# Reading an Arginine-Rich Interface, One Substitution at a Time

The most distinctive residue of this site was an arginine on a target helix, which four different side chains of the starting binder contacted at once. It belonged to an HTH arsR-type domain-containing protein from Bacteria, a member of a family best known for DNA-binding repressors. More arginines lay close by, so much of the target's surface here was positively charged.

The structures were predicted, and every effect reported below rests on the interface score that a structure prediction model gave. Nothing was measured, and whether any of these designs binds is unknown.

Target sequence: MSLVSDDQLERAASIFRAAGDVSRLKLLHRLSDGEWCVTELAEAAGVGLSTVSQQLRLLRAERIVARRRAGKHIFYSLADAHVSDLIHSAIEHAAEPHSHDRHDDTDGA

Starting binder, 83 residues: SPPRMTEEELEARLREAREDYEQDFRDFPDVYGDYLRRRRAAAGGTDEAEAEAELARERRRYRRDEDRFYRRFVREERARHAQ

Here is the predicted structure of the unmutated complex.
């Protein structure tokens, strides 16, 4: 059984750093629904074109999203099922209640 | 040695990113023109001369912002490769 290389771990860390921003997570969440053109993403985010473009290029550089040109449109999608599962799991986990984290109202002081 | 991106692979990756950026800038009016006109019309702006002026301003802004982003991207990729 081979171990995970340091290089592989560094690449994974880069993916988490690129996705670990609320604005970028909003884009990734919308892309979980399918392929969207860049102008639709800008409209939905309510920000300028260069802001969305820069976020998408950063995500593409880490291969988190894929880009496809079709005529006048530039489309983005999540790169693969691994990315889709990662984003879905992170958002689903964040929605879980605190109930399994035991909390004691008694002060131990 | 462990598998790492070679210098040739790094340079090809940087060149590809540059080519994509340059193409998007060339195609800016075609890709974003209709969107910018729709957005302006929704806000009540119908002056054709102002619509053309806005397109030109947004294209210049896009180039400045993307040039800055590309320089940062190259710097960061080279630093990661050197590690």
């Amino acid at each position: 059984m081979s171990l995970v290389s340091d290089d592989q771990l560094e690449r994974a860390a880069s993916i988490f750093r690129a996705a670990g921003d609320v604005s970028r997570l909003k884009l990734l969440h919308r892309l979980s629904d399918g392929e969207w053109c860049v102008t639709e993403l800008a409209e939905a985010a309510g920000v300028g074109l260069s802001t969305v473009s820069q976020q998408l290029r950063l995500l593409r550089a880490e291969r988190i999203v894929a880009r496809r040109r079709a005529g006048k449109h530039i489309f983005y999608s999540l790169a693969d099922a691994h990315v889709s599962d990662l984003i879905h799991s992170a958002i689903e986990h964040a929605a879980e209640p605190h109930s399994h984290d035991r909390h004691d109202d008694t002060d131990g002081a | 040695s462990p598998p790492r991106m070679t210098e040739e692979e790094l340079e090809a990756r940087l060149r590809e990113a540059r080519e994509d950026y340059e193409q998007d800038f060339r195609d800016f009016p075609d890709v974003y023109g209709d969107y910018l006109r729709r957005r302006r019309a929704a806000a009540g702006g119908t002056d054709e001369a102002e619509a053309e002026a806005e397109l030109a301003r947004e294209r210049r802004r896009y180039r400045r912002d993307e040039d800055r982003f590309y320089r940062r991207f190259v710097r960061e990729e080279r630093a990661r490769h050197a590690q």

The arginine in question was target Arg57. In the starting model, binder Asp24 and Glu66 formed salt bridges with it, Tyr62 hydrogen-bonded to it, and Phe69 lay against it. Target Arg60, Arg63, Arg67 and Arg69 made up the rest of the charged patch. Farther along, target Leu49, Val38 and Thr39 offered a less polar surface to binder Tyr32, Tyr35 and Leu36. Binder helix 1 and helix 2 supplied all of these contacts.

Each mutant below was compared with the working design, meaning the best one found up to that point.

## 1. Arg38Asn

The first substitution replaced Arg38, on binder helix 1, with asparagine. The mutant scored level with the working design, which stayed as it was. Arg38 had only grazed target Glu43, and Asn38 made no lasting contact with the target. Elsewhere, binder Glu16 gained a salt bridge with target Arg60, while Glu66 lost its packing against Arg57. Arginine and glutamate carry opposite charges, but this contact was probably too marginal for its loss to matter.

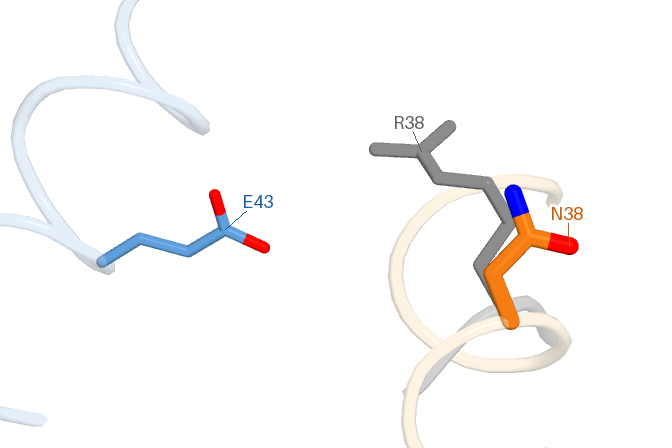
Close-up of Arg38Asn near target Glu43, with the old side chain in gray, the new one in orange and the target residue in blue. Each close-up shows one of several predicted models, with close polar atoms joined by dashes; the text follows the consensus of the predictions, so the two can differ.

## 2. Leu36Lys

Next, Leu36 on helix 1 became lysine. This mutant scored below the working design, and the leucine was kept. Leu36 had rested against target Leu49, and Lys36 still did, so the contact survived while its chemistry changed. Binder Tyr32 also lost its contact with target Thr39. A likely reason is that a charged side chain is a poorer partner for leucine than another leucine is.

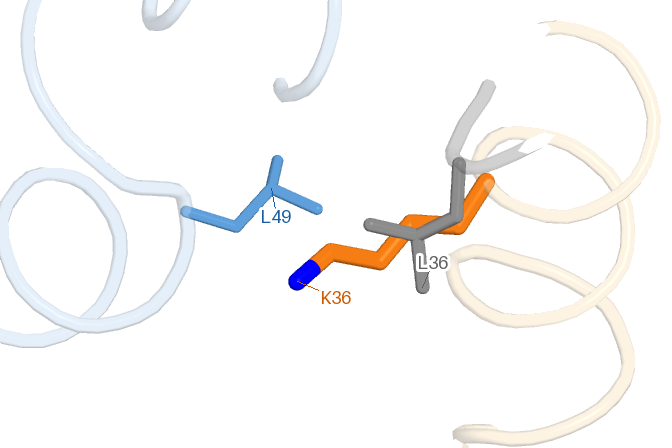
Close-up of Leu36Lys beside target Leu49.

## 3. Tyr32Phe

Here Tyr32, on helix 1, lost its hydroxyl group and became phenylalanine. The score was about the same as that of the working design, so the tyrosine stayed. Both side chains lay against target Val38, Thr39 and Leu49. In the mutant, Glu16 also gained salt bridges with target Arg60 and Arg63, and Asp20 came into contact with Arg67, with no clear benefit to the score. The aromatic ring, present in both versions, seems to have been what counted at this position.

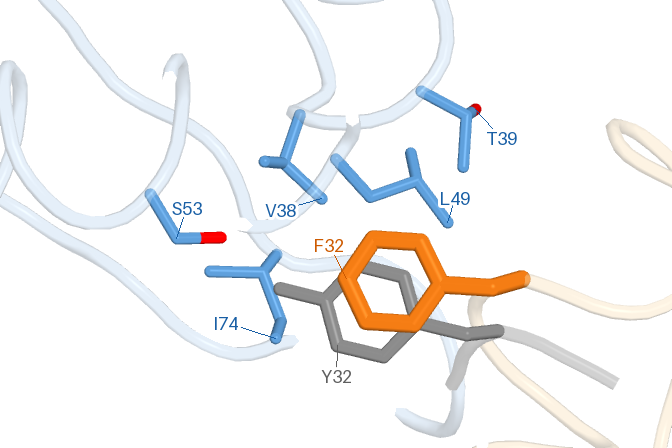
Close-up of Tyr32Phe, with target Val38, Thr39 and Leu49 among the residues drawn.

## 4. Leu36Pro

Position 36 was tested again, this time with proline. The mutant scored below the working design, and Leu36 remained. The contact with target Leu49 disappeared. Glu16 gained a salt bridge with target Arg60 and Asp20 gained a contact with Arg67, yet the score still fell. Proline fits poorly within a helix, which may have contributed alongside the lost contact.

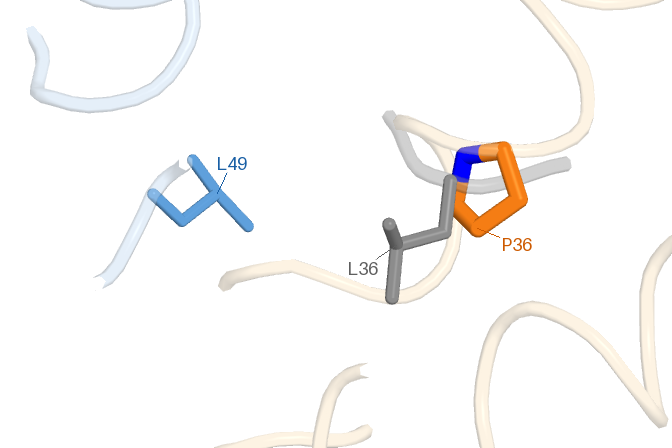
Close-up of Leu36Pro beside target Leu49.

## 5. Asp24Asn

The substitution at Asp24, on helix 1, exchanged an acid for its uncharged amide. It scored below the working design and was not kept. Asp24 had formed salt bridges with target Arg57, Arg67 and Arg69. Asn24 retained only a hydrogen bond to Arg67. Asparagine is close to aspartate in size, so the loss of negative charge is the probable cause.

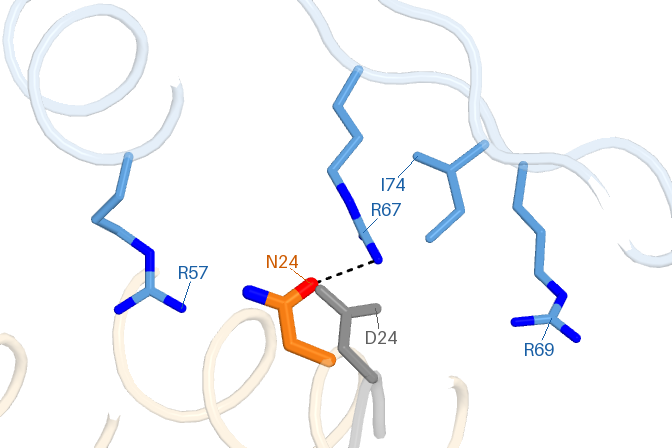
Close-up of Asp24Asn, with target Arg57, Arg67 and Arg69 among the residues drawn.

## 6. Asp27Gln

Asp27, also on helix 1, was replaced by glutamine, another exchange of an acid for a neutral side chain. This mutant and the working design scored about the same, and the aspartate was retained. Asp27 had made a salt bridge with target Arg69, and Gln27 made a hydrogen bond to the same residue. Around it, Gln23 gained a contact with Arg69 and Phe28 gained one with Leu49, while Leu36 lost its own contact with Leu49. Perhaps a polar side chain that could still bond to Arg69 was enough here.

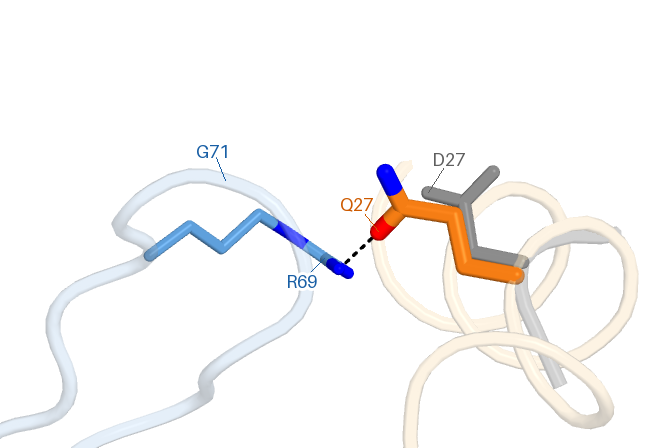
Close-up of Asp27Gln, with target Arg69 and Gly71 drawn.

## 7. Leu36Ala

A third substitution at position 36 cut the leucine back to alanine. The result scored below the working design, which kept Leu36. Ala36 no longer reached target Leu49. Glu16 gained a contact with Arg60 and salt bridges with Arg60 and Arg63, but Asp24 lost its salt bridge with Arg69. Alanine was probably too small to fill the leucine's place.

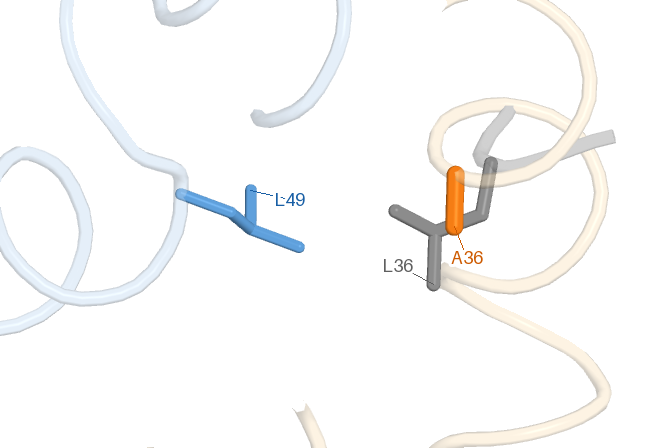
Close-up of Leu36Ala beside target Leu49.

## 8. Phe69Asn

On helix 2, Phe69 was exchanged for asparagine, a smaller and polar residue. The mutant scored above the working design and replaced it, so Asn69 was carried forward. Phe69 had lain across target Arg57 and Leu58, whereas Asn69 rested against target Gln54. Glu16 gained salt bridges with Arg60 and Arg63, and Ala17 gained a contact with Arg57. In return, Leu36 lost its contact with Leu49, and Glu66 its packing on Arg57. One plausible reason is that asparagine's polar side chain suited its new polar neighbor, Gln54.

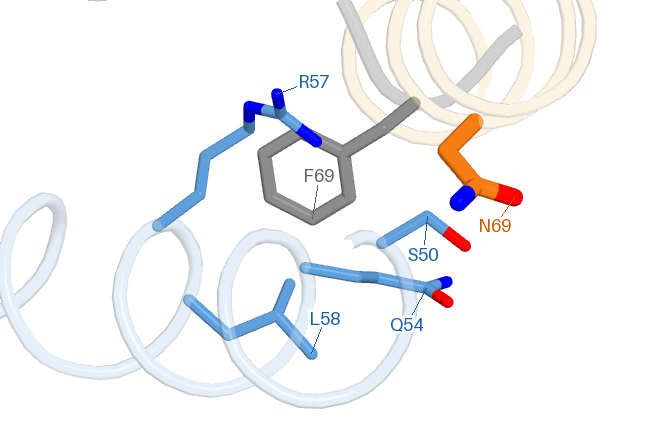
Close-up of Phe69Asn, with target Gln54, Arg57 and Leu58 among the residues drawn.

## 9. Arg13Val

Arg13, on helix 1, was replaced by valine, removing a positive charge. This mutant scored above the working design, and Val13 joined Asn69 in the new one. The arginine side chain had hydrogen-bonded to the backbone of target Ala61, but it also sat near the positively charged Arg63. Val13 instead packed against Ala61. The gain came despite losses on helix 2, where Asp65 gave up its packing on Ser50 and Glu66 its hydrogen bond to Ser53. Relief from the repulsion between two arginines is a reasonable explanation.

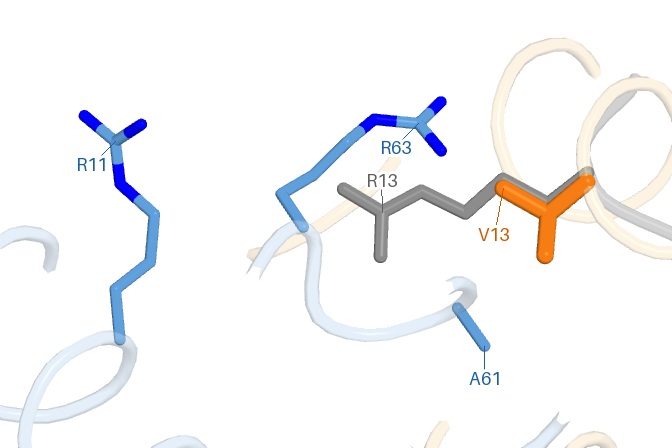
Close-up of Arg13Val, with target Ala61 and Arg63 among the residues drawn.

## 10. Asn69Phe

This substitution put phenylalanine back at position 69, now with Val13 present. The mutant scored below the working design, so Asn69 stayed. Asn69 had rested against target Gln54, and its backbone had hydrogen-bonded to that residue. Phe69 lay against Arg57, Leu58 and Ala61 instead. The whole pose shifted as well: binder Arg4 exchanged its salt bridge with Glu10 for one with Glu62 and gained contacts with Ser14, while Ala17 lost Arg57 and Phe28 lost Leu49. The direction agreed with the earlier Phe69Asn comparison, and the loss of a polar match to Gln54 may again be involved, although the shift makes the cause less certain.

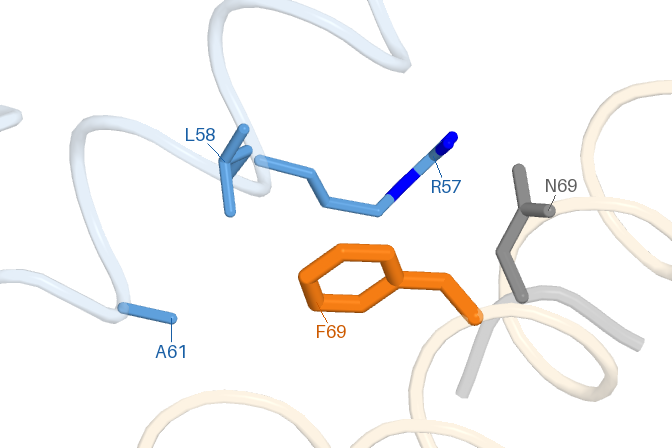
Close-up of Asn69Phe beside target Arg57, Leu58 and Ala61, with the old binder laid onto the new pose.

## 11. Asp65Ser

At position 65, on helix 2, aspartate became serine. The mutant scored far below the working design, and Asp65 was kept. Asp65 had hydrogen-bonded to target Ser50, while Ser65 hardly met it. The disturbance spread: Arg4 lost its salt bridge with Glu10, Val13 its contact with Ala61 and Glu16 its packing on Arg60. A new salt bridge between binder Arg38 and target Glu43 did not make up the difference. Serine is shorter than aspartate and uncharged, which may explain why the bond was lost.

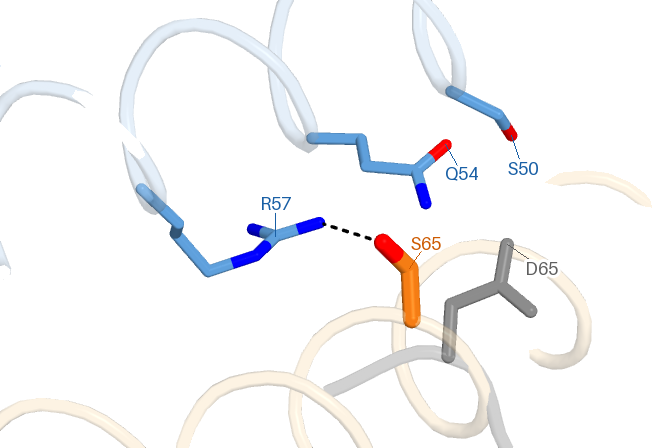
Close-up of Asp65Ser, with target Ser50, Gln54 and Arg57 drawn and the old binder laid onto the new pose.

## 12. Asp20Leu

Asp20, on helix 1, was replaced by leucine. This scored far below the working design, which kept its aspartate. Asp20 had formed salt bridges with target Arg60 and Arg67, and Leu20 merely brushed both. The same three contacts were lost elsewhere as in the preceding mutant, those of Arg4, Val13 and Glu16. A nonpolar side chain cannot pair with arginine's charge, and that is the likeliest root of the drop.

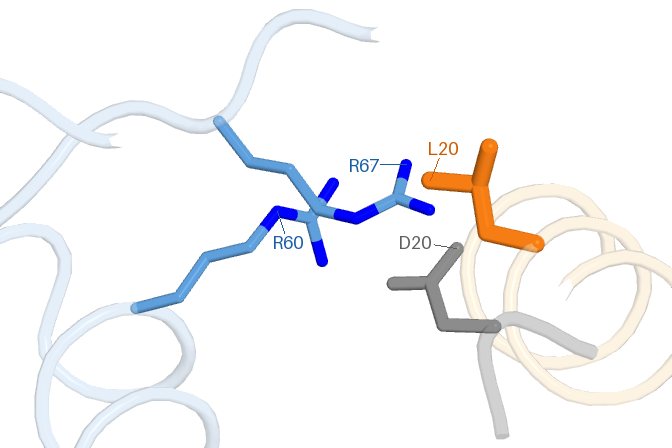
Close-up of Asp20Leu beside target Arg60 and Arg67.

## 13. Tyr62Phe

On helix 2, Tyr62 gave up its hydroxyl group to become phenylalanine. The score was level with that of the working design, and the tyrosine remained. Both side chains lay against target Leu49 and Ser50. The hydrogen bond from Tyr62 to Arg57 in the starting model was already absent from the working design, so the hydroxyl probably had little left to contribute. Asp65 regained packing on Ser50, and Glu66 a hydrogen bond to Ser53, without a clear change in score.

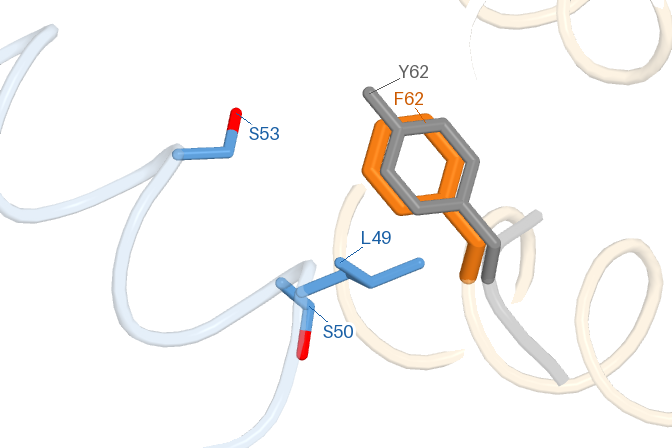
Close-up of Tyr62Phe, with target Leu49, Ser50 and Ser53 drawn.

## 14. Val31Leu

Val31, on helix 1, was enlarged to leucine. The mutant scored about the same as the working design, and valine was kept. Val31 had touched only target Ile74, while Leu31 spread over Arg69, Lys72, His73 and Ile74. Arg4 meanwhile lost its salt bridge with Glu10. The wider contact brought no clear gain, perhaps because several of the added neighbors were charged or polar and offered little to a nonpolar side chain.

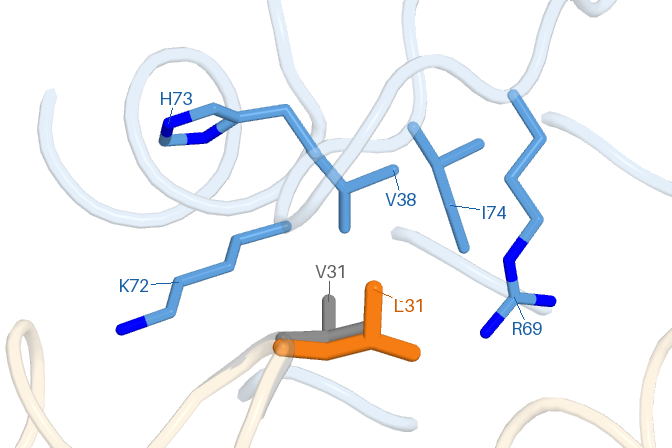
Close-up of Val31Leu, with target Arg69, Lys72, His73 and Ile74 among the residues drawn.

## 15. Val13Tyr

Position 13 returned, with tyrosine in place of valine. The mutant scored far below the working design, and Val13 stayed. Val13 had packed against target Ala61, which Tyr13 met only in passing. Arg4 lost its salt bridge with Glu10, Glu16 its packing on Arg60 and Ala17 its contact with Arg57, while Asp65 gained packing on Ser50. Tyrosine is much bulkier than valine and was probably too large for this spot.

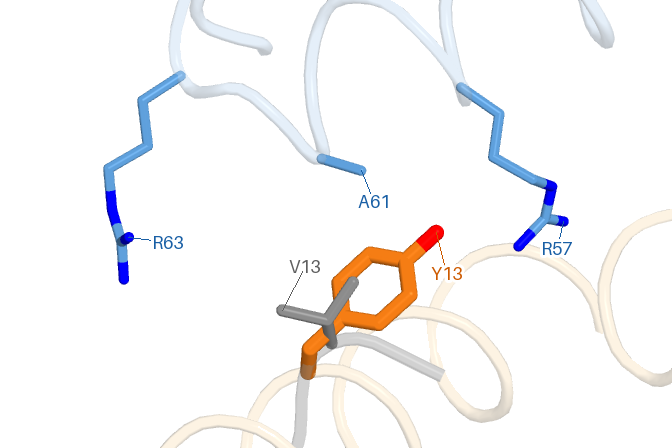
Close-up of Val13Tyr, with target Arg57, Ala61 and Arg63 drawn.

## 16. Phe73Leu

Phe73, on helix 2, was changed to leucine, which is nonpolar but not aromatic. It scored far below the working design and was set aside. Phe73 had covered target Arg57, Leu58 and Ala61, and Leu73 held on to none of them. The contacts of Arg4 with Glu10, Val13 with Ala61 and Glu16 with Arg60 were lost too. Leucine's smaller size and missing ring likely left this surface uncovered.

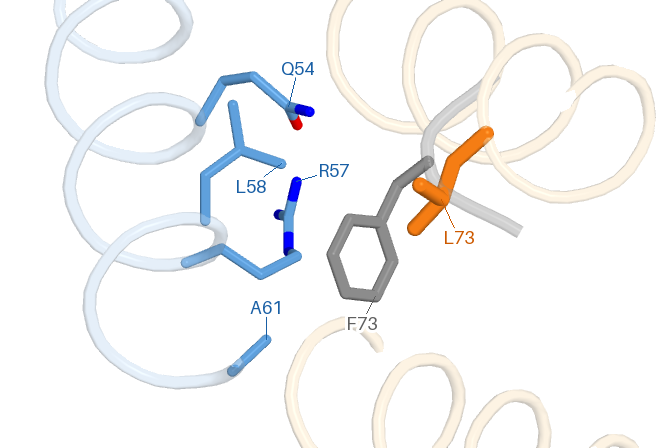
Close-up of Phe73Leu, with target Arg57, Leu58 and Ala61 among the residues drawn.

## 17. Phe25Val

The substitution at Phe25, on helix 1, introduced the smaller valine. The mutant scored above the working design, and Val25 was carried forward with Val13 and Asn69. Neither side chain had a lasting contact with the target, so the position itself does not explain the gain. Elsewhere, Arg4 traded its salt bridge with Glu10 for one with Glu62 and packed against Ser14, and Tyr62 gained a hydrogen bond to Ser53. Similar Arg4 changes had accompanied the lower-scoring Asn69Phe, so they do not settle the question either.

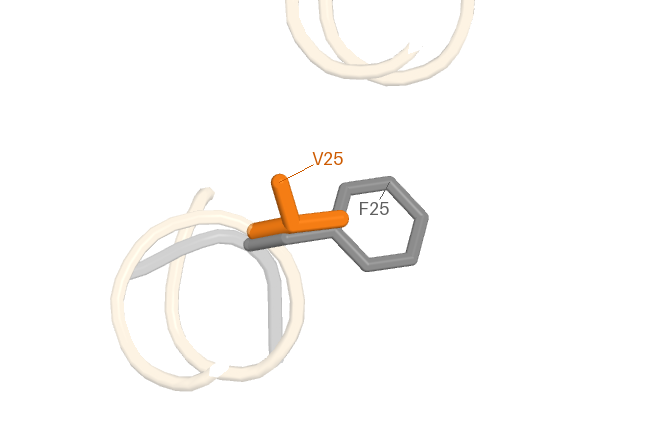
Close-up of Phe25Val, where no target residue is close enough to be drawn.

## 18. Asp65Ser, revisited

Asp65Ser was tried again, now with Val25 in the background. Once more the mutant scored far below the working design, and Asp65 remained. Asp65 had both hydrogen-bonded to and packed against target Ser50, while Ser65 only skimmed Ser50 and Gln54. Arg4 lost its contacts with Ser14 and Glu62, and Val13 lost Ala61. Asp24 gained a salt bridge with Arg57, which did not rescue the score. As before, serine's shorter, uncharged side chain is the probable reason.

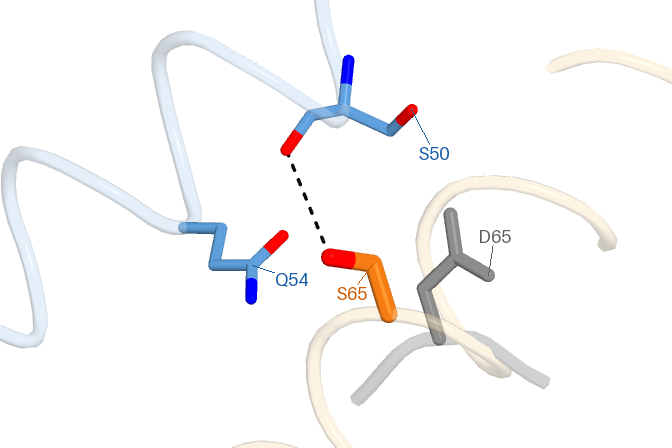
Close-up of Asp65Ser beside target Ser50 and Gln54, with the old binder laid onto the new pose.

## The final design

The best design carried three substitutions, Arg13Val, Phe25Val and Phe69Asn, and scored far above the starting binder. Its interface was predicted with confidence, though that is still not evidence of binding.

Final binder: SPPRMTEEELEAVLREAREDYEQDVRDFPDVYGDYLRRRRAAAGGTDEAEAEAELARERRRYRRDEDRNYRRFVREERARHAQ

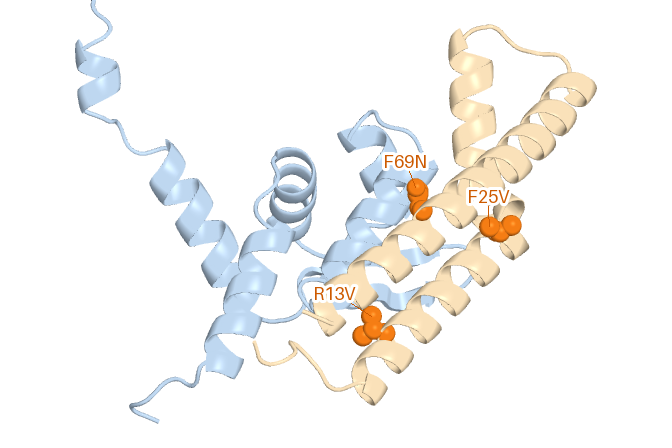
The whole final complex, with the target in pale blue, the binder in pale orange and the side chains that differ from the start shown as orange spheres.

## What this target wants from a binder

The predictions favored acids facing the arginine patch. Asp20 met Arg60 and Arg67, and losing its charge to leucine was very costly. Asp24 met Arg67 and Arg69, and even the similar-sized asparagine scored lower. Asp27 was more forgiving, since glutamine kept a bond to Arg69 and the score held. Glu16 also paired with Arg60 and Arg63 in the final model, but it was never varied.

On helix 2, the predictions favored aspartate at position 65, opposite Ser50, where serine failed in two backgrounds. They favored phenylalanine at 73 over Arg57, Leu58 and Ala61, where leucine lost its hold. Asparagine outscored phenylalanine at 69 in both directions, near Gln54, although one of those comparisons included a shifted pose.

Around Leu49, an aromatic ring sufficed at positions 32 and 62, with or without the hydroxyl. Leucine at 36 outscored lysine, proline and alanine, but all three were tested in the starting design. Its contact with Leu49 later vanished while the score rose, so its importance in the final design is uncertain.

Beside Ala61, position 13 favored a compact, nonpolar valine. The predictions advised against a positive charge there, close to Arg63, and against the bulk of tyrosine. Position 25 favored valine over phenylalanine for reasons the contacts did not reveal. Overall, the predictions favored matching the arginines with acids, keeping aromatic rings where they covered the surface, and judging a substitution by more than the number of neighbors it gained.